# Shaping a nanobody against NEDD8

An exposed isoleucine marks the β-sheet face of the ubiquitin-like protein NEDD8, the target of this nanobody.

Target sequence: MLIKVKTLTGKEIEIDIEPTDKVERIKERVEEKEGIPPQQQRLIYSGKQMNDEKTAADYKILGGSVLHLVLALRGGGGLRQ

Starting nanobody: QVQLQESGGGLVQPGGSLRLSCAASGFTGRPILQSWVRQAPGEGREWVSSIWVEDGATYYDDSVKGRFTIARDNVKNTLYLLMDSLKSDDTAVYYCTTIVAPRGTPLTAEVWGQGTQVTVSS

Predicted structure:
Amino acid sequence: MLIKVKTLTGKEIEIDIEPTDKVERIKERVEEKEGIPPQQQRLIYSGKQMNDEKTAADYKILGGSVLHLVLALRGGGGLRQ
Amino acid sequence: QVQLQESGGGLVQPGGSLRLSCAASGFTGRPILQSWVRQAPGEGREWVSSIWVEDGATYYDDSVKGRFTIARDNVKNTLYLLMDSLKSDDTAVYYCTTIVAPRGTPLTAEVWGQGTQVTVSS
């Protein structure tokens, strides 16, 4: 199914995913298109930040859904996501 | 540096109401998404509600739809959670969170408050 990923600058990319795909896989698809490491990606759907271990189906993502991508500021103090 | 301070928690009977507030100070960037997240004793964190700052779009977990209302006062830069028809299952520490984008960058940071306790008991 085709979904859109929209950035804060308004850029939209289209990716093809399956309902069984984990969020981490979706982030890999975004990396393939945009070069952004998954560790720097925050994906948001319906106001909720998505967990890497959950699937697209767990978030009720359908064809034509719009996910929001925001980029995590890397912390100098060593905190990961 | 953004700092978040929750208030308005307390002890309330089932069926009662509370209004939580989250005041933000030290804003040096643009707030993007603000959320309420709760944690009951011995449980993981549970997302409750979010609001997109730019367009005001709101979202709720199914367990609180129709009972809770998220709202934002843009002048005071304050986030609210109006809680009606409270149940014992709503007992938790409630945190506000904000995804903020510093000026001149698409990068974001996530900021958390210290939380406010809500106890619903008969």
């Amino acid at each position: 199914m085709l979904i859109k990923v929209k950035t804060l600058t308004g850029k939209e990319i289209e990716i093809d995913i399956e309902p069984t795909d984990k969020v981490e896989r979706i982030k890999e698809r975004v990396e393939e298109k945009e070069g952004i490491p998954p560790q720097q990606q925050r994906l948001i759907y319906s106001g909720k930040q998505m967990n890497d271990e959950k699937t697209a189906a767990d978030y009720k993502i359908l064809g034509g859904s719009v996910l929001h991508l925001v980029l995590a500021l890397r912390g100098g103090g060593g905190l990961r996501q | 540096q953004v700092q978040l301070q929750e208030s308005g928690g307390g002890l309330v009977q089932p069926g009662g109401s509370l209004r939580l507030s989250c005041a933000a100070s030290g804003f040096t960037g643009r707030p993007i998404l603000q959320s309420w997240v709760r944690q009951a004793p011995g449980e993981g964190r549970e997302w409750v509600s979010s609001i997109w700052v730019e367009d005001g779009a709101t979202y709720y977990d199914d367990s609180v739809k129709g009972r809770f209302t998220i709202a934002r006062d843009n002048v005071k830069n304050t986030l609210y959670l109006l809680m009606d028809s409270l149940k014992s299952d709503d007992t938790a520490v409630y945190y506000c969170t904000t995804i903020v984008a510093p000026r001149g960058t698409p990068l974001t940071a996530e900021v958390w408050g210290q939380g406010t306790q809500v106890t619903v008991s008969s």

That isoleucine is the target's Ile44, with Leu8, Arg42, His68 and Val70 nearby. Replacements are always in the binder, and numbering runs sequentially along each chain rather than by an antibody scheme. All structures and outcomes here are computed, not measured.

## Round 1

Q: Is binding predicted to be weaker than the starting design's with tyrosine in place of Trp52 and isoleucine in place of Leu107?

A: Yes, predicted binding is weaker, so the starting design stays. In CDR2, Tyr52 keeps tryptophan's contacts with target Ile44 and His68, adding contact with Gly47 and a hydrogen bond to His68. In CDR3, Ile107 still meets target Leu71 and Leu73. These contacts do not explain the decline.

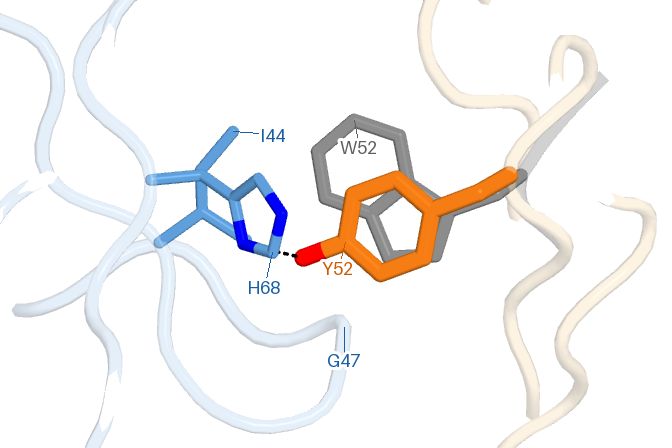
Tyrosine (orange) in place of Trp52 (gray), with target Ile44, Gly47 and His68 (blue). The close-ups each come from a single predicted structure, whose polar contacts are dashed; only those that persist from model to model count as bonds in the text.

## Round 2

Q: Is valine in place of Ile99, with glutamine in place of Pro106, beneficial, detrimental or neutral?

A: Detrimental, by prediction, and both are dropped. In CDR3, Ile99 grazes target Arg42, Ile44, Gln49 and Val70, whereas the shorter valine brushes only Val70. Gln106 trades proline's faint contacts with target Leu8 and Leu71 for firmer contact with Thr9. Either replacement may leave hydrophobic surface less covered.

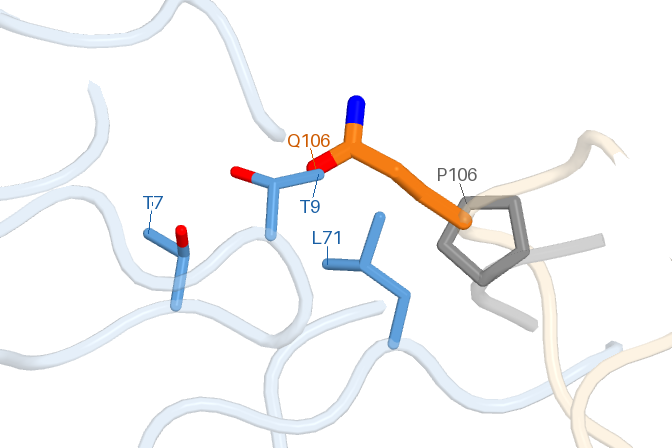
Glutamine in place of Pro106, with target Thr7, Thr9 and Leu71.

## Round 3

Q: Is predicted binding diminished with methionine in place of Trp52 and arginine in place of Glu110?

A: Yes, predicted binding is diminished, and neither is kept. Met52 holds target His68 but loses Ile44. In CDR3, Arg110 forfeits glutamate's salt bridge to target Arg42 and hydrogen bond to Gln49, and like charges may repel. The binder also shifts, and its framework Trp47 loses contact with target Gly47.

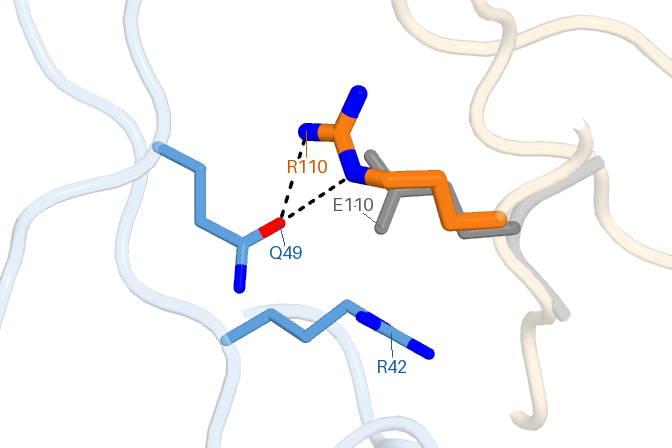
Arginine in place of Glu110, with target Arg42 and Gln49.

## Round 4

Q: Is computed binding gained or reduced with asparagine in place of Ser50 and valine in place of Leu107?

A: Greatly reduced in the model, so both are discarded. Ser50 in CDR2 sits against target Gly47 and hydrogen-bonds to its backbone, while binder Leu107 rests on target Leu71 and Leu73. The variant cannot be placed reliably, so crowding by the larger asparagine is only a guess.

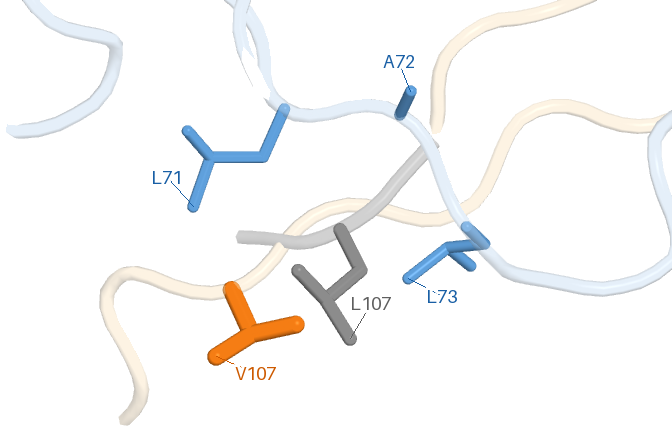
Valine in place of Leu107, with target Leu71, Ala72 and Leu73.

## Round 5

Q: Could you say whether serine in place of Asp55, with glutamate in place of Ala109, is favourable?

A: Yes, it is predicted to be favourable, and both carry forward. Position 55 in CDR2 makes no lasting target contact either way. In CDR3, Ala109 only skims target Arg42 and Leu73, while the longer glutamate settles against Leu73. That may help, though neither replacement is tested alone.

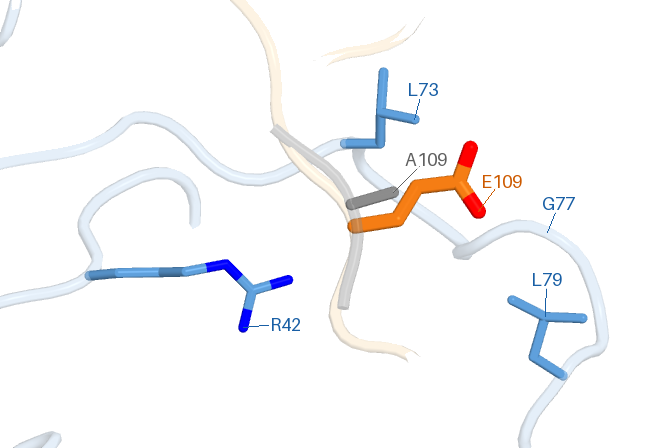
Glutamate in place of Ala109, with target Arg42, Leu73 and Leu79.

## Round 6

Q: Glycine in place of Leu107 is expected to impair recognition of the target. True?

A: Not true; predicted recognition stays about steady, and the best design so far keeps leucine. Glycine scarcely reaches target Leu71, Ala72 and Leu73, all of which leucine lies against. Those side-chain contacts apparently contribute little overall.

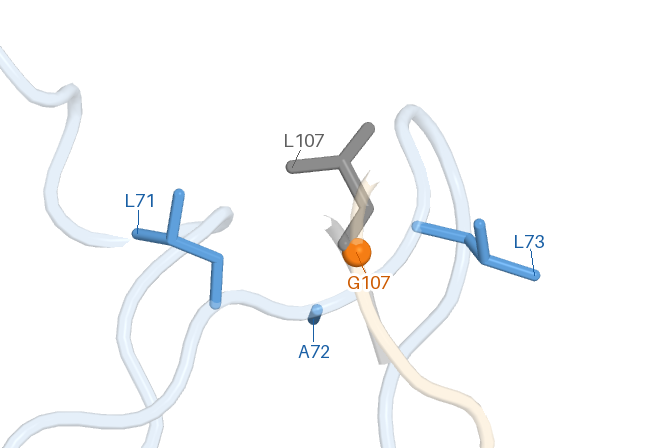
Glycine in place of Leu107, with target Leu71, Ala72 and Leu73.

## Round 7

Q: Is binding expected to weaken with methionine in place of Glu109 and isoleucine in place of Val111?

A: No, predicted binding is comparable, and neither is adopted. Methionine leans on target Leu73 as glutamate does, suggesting that reach matters more than charge here. Ile111 in CDR3 just brushes target Leu79, where valine has no consistent contact.

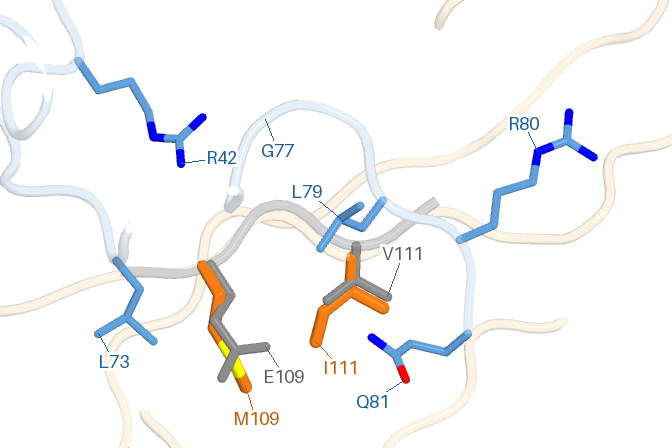
Methionine in place of Glu109 and isoleucine in place of Val111, with target Arg42, Leu73 and Leu79.

## Round 8

Q: Which label fits serine in place of Leu33: beneficial, detrimental or neutral?

A: Strongly detrimental, as computed, so leucine stays. This CDR1 residue covers target Ile44 and Gly47, whereas small, polar serine loses Ile44 and hardly reaches Gly47. The target's isoleucine seems to need a hydrophobic partner here.

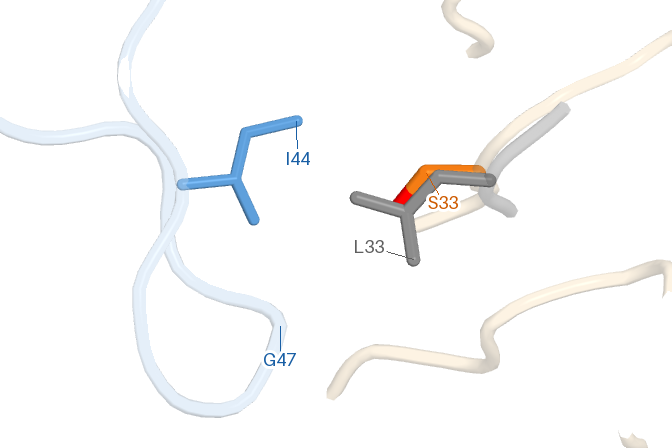
Serine in place of Leu33, with target Ile44 and Gly47.

## Round 9

Q: Is modelled binding diminished with leucine in place of Ile99 and proline in place of Arg103?

A: No; predicted binding is enhanced, and both carry forward. Ile99 by now rests on target Arg42 and Gln49, while leucine rests on Arg42 alone. Position 103 in CDR3 has no stable target contact before or after. Framework Val37 and Trp112 gain contact with target Leu79, perhaps because CDR3 settles differently.

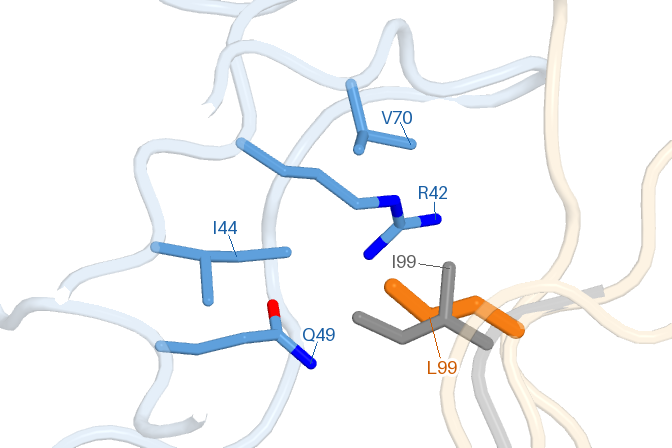
Leucine in place of Ile99, with target Arg42, Ile44, Gln49 and Val70.

## Round 10

Q: Is computed binding gained or reduced with leucine in place of Pro106?

A: Gained, by prediction, and leucine joins the best design so far. Proline contacts target Leu71, whereas leucine reaches target Leu8, and binder Trp52 adds contact with target Val70. Fuller coverage of the hydrophobic patch is a plausible reason.

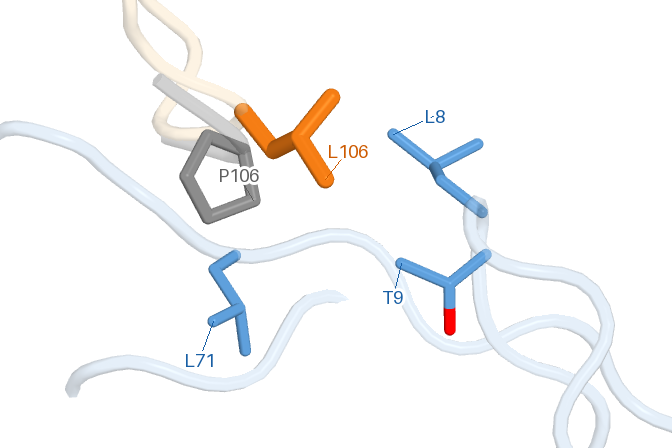
Leucine in place of Pro106, with target Leu8, Thr9 and Leu71.

## Round 11

Q: Could you say whether aspartate in place of Ser50, with phenylalanine in place of Leu107, is favourable?

A: No, it is modelled as highly unfavourable, and neither is kept. No dependable complex emerges to show what becomes of serine's hydrogen bond to target Gly47 or leucine's contacts with target Leu71 and Leu73. As in round 4, a larger residue may not fit at binder position 50, but position 107 changes both times.

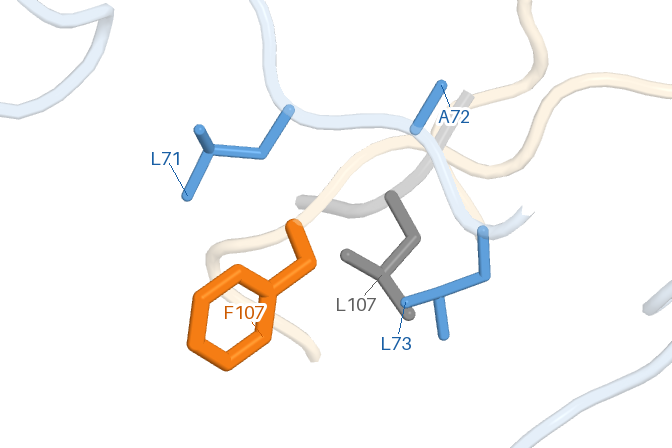
Phenylalanine in place of Leu107, with target Leu71, Ala72 and Leu73.

## Round 12

Q: Aspartate in place of Leu106, with tryptophan in place of Leu107, is predicted to impair recognition. True?

A: True, impaired recognition is expected, and both leucines remain. Tryptophan preserves contact with target Leu71 and Leu73. Aspartate gives up leucine's hold on target Leu8, merely grazing it, Thr9 and Leu71. A charge beside that greasy surface is the likelier cause, though it is not isolated.

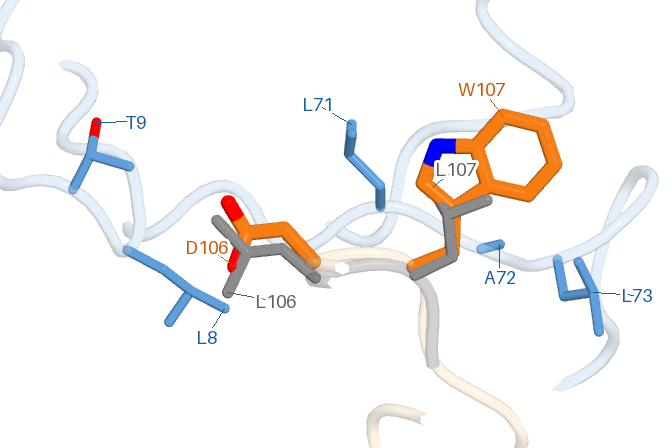
Aspartate in place of Leu106 and tryptophan in place of Leu107, with target Leu8, Leu71 and Leu73.

## Round 13

Q: Is binding expected to weaken with isoleucine in place of Leu99?

A: Yes, predicted binding is weaker, so leucine stays. Close contact with target Arg42 gives way to glancing contacts with Arg42, Ile44, Gln49 and Val70. Binder Trp52 loses target Val70, although binder Leu33 gains target Gly47. This reversal isolates a benefit from Leu99, probably owed to where its side chain branches.

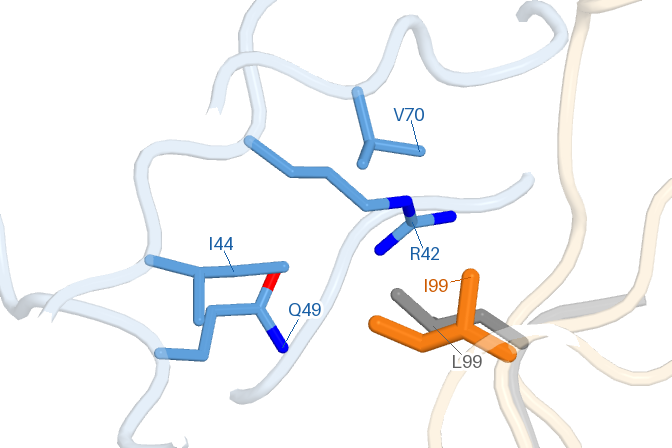
Isoleucine in place of Leu99, with target Arg42, Ile44, Gln49 and Val70.

## Round 14

Q: Is methionine in place of Leu107, with isoleucine in place of Glu110, beneficial, detrimental or neutral?

A: Severely detrimental in the prediction, and both are dropped. Methionine keeps target Leu71 and Leu73 and adds Ala72. Isoleucine lies against target Arg42 and Gln49 but cannot form glutamate's salt bridge, plausibly the main cost. Binder Trp52 and Leu106 also lose target Val70 and Leu8, respectively.

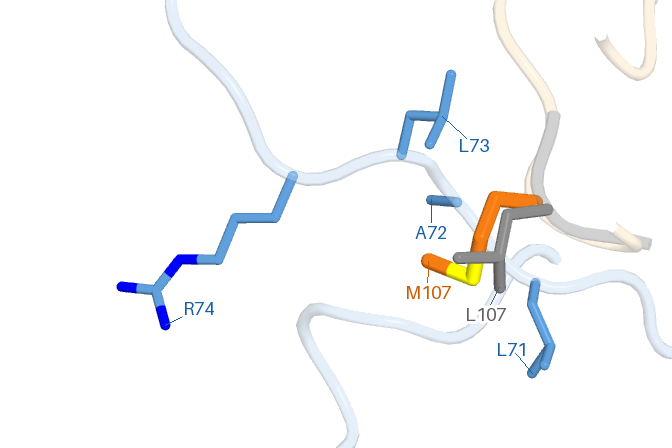
Methionine in place of Leu107, with target Leu71, Ala72 and Leu73.

## Round 15

Q: Is modelled binding diminished with tryptophan in place of Thr108?

A: Yes, predicted binding is sharply diminished, and threonine stays. This CDR3 residue hydrogen-bonds to target Arg42, sits against Val70, pairs backbones with Leu71 and Leu73, and makes another hydrogen bond to Leu71's backbone. The variant has no trustworthy bound structure, but such a snug site probably cannot hold an indole ring.

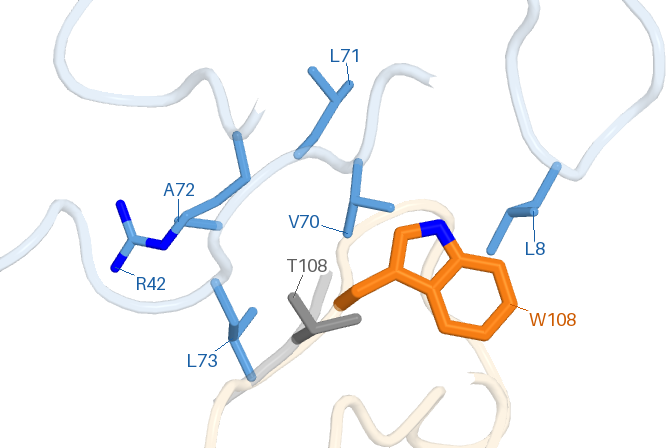
Tryptophan in place of Thr108, with target Arg42, Val70, Leu71 and Leu73.

## Round 16

Q: Is predicted binding gained or reduced with aspartate in place of Glu110?

A: Reduced, as modelled, so glutamate remains. Aspartate hydrogen-bonds to target Gln49 but loses the salt bridge to Arg42. Binder Leu99 gains target Gln49, while binder Trp52 loses target Val70. The same charge on a side chain one carbon shorter seems insufficient.

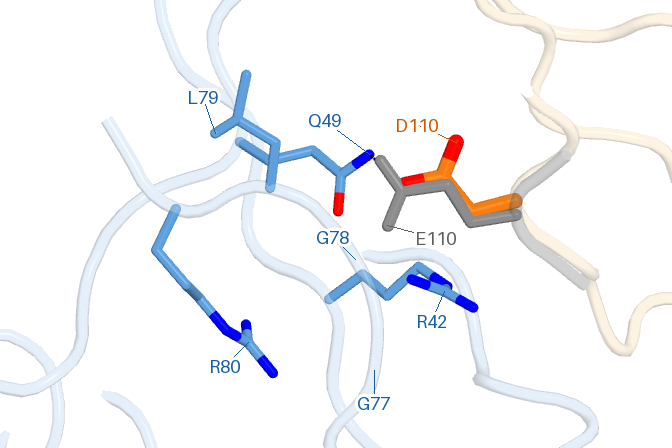
Aspartate in place of Glu110, with target Arg42 and Gln49.

## Round 17

Q: Could you say whether aspartate in place of Thr108 is favourable?

A: No, it is predicted to be very unfavourable, and threonine is retained. Threonine's network with target Arg42, Val70, Leu71 and Leu73 gives way to an uncertain placement. Despite the nearby arginine, aspartate may suffer because, like tryptophan, it lacks threonine's compact pairing of hydroxyl and methyl groups.

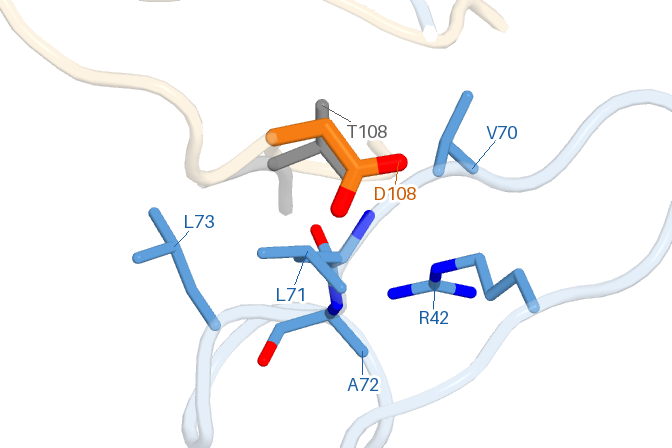
Aspartate in place of Thr108, with target Arg42, Val70, Leu71 and Leu73.

## What NEDD8 wants from a binder

The best design overall comes from round 10 and is predicted to bind far better than the start, with a confidently modelled interface. Its new residues are Ser55, Leu99, Pro103, Leu106 and Glu109.

Final sequence: QVQLQESGGGLVQPGGSLRLSCAASGFTGRPILQSWVRQAPGEGREWVSSIWVESGATYYDDSVKGRFTIARDNVKNTLYLLMDSLKSDDTAVYYCTTLVAPPGTLLTEEVWGQGTQVTVSS

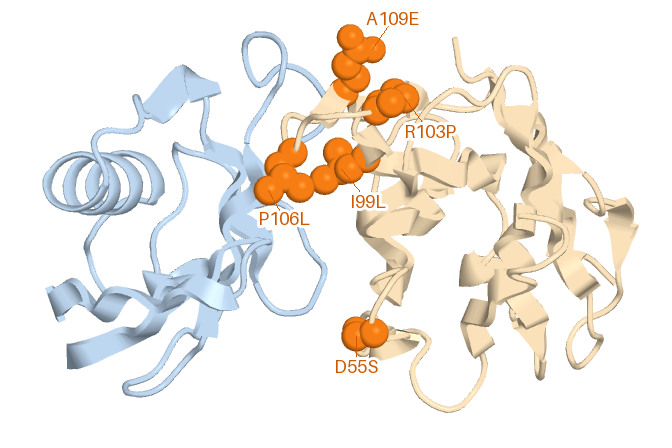
The final complex, with NEDD8 pale blue, the nanobody pale orange and side chains that differ from the start as orange spheres.

The predictions favour hydrophobic cover for the target's central patch: binder Leu33 on Ile44, binder Leu106 on Leu8, and probably binder Trp52 across Ile44, His68 and Val70. Around target Arg42, they favour the binder's Leu99 for shape, Glu110 for charge and reach, and Thr108, which also hydrogen-bonds along the target's backbone.

Less certainly, they favour a small serine at binder position 50 against target Gly47, and a long side chain at 109 against target Leu73. In the final model, Glu109 also forms a salt bridge with target Arg74. Binder position 107 can lose its side chain at little predicted cost.

The predictions argue against polar residues at binder positions 33 and 106, β-branching at 99, bulk or negative charge at 108, and any replacement at 110 that gives up the salt bridge.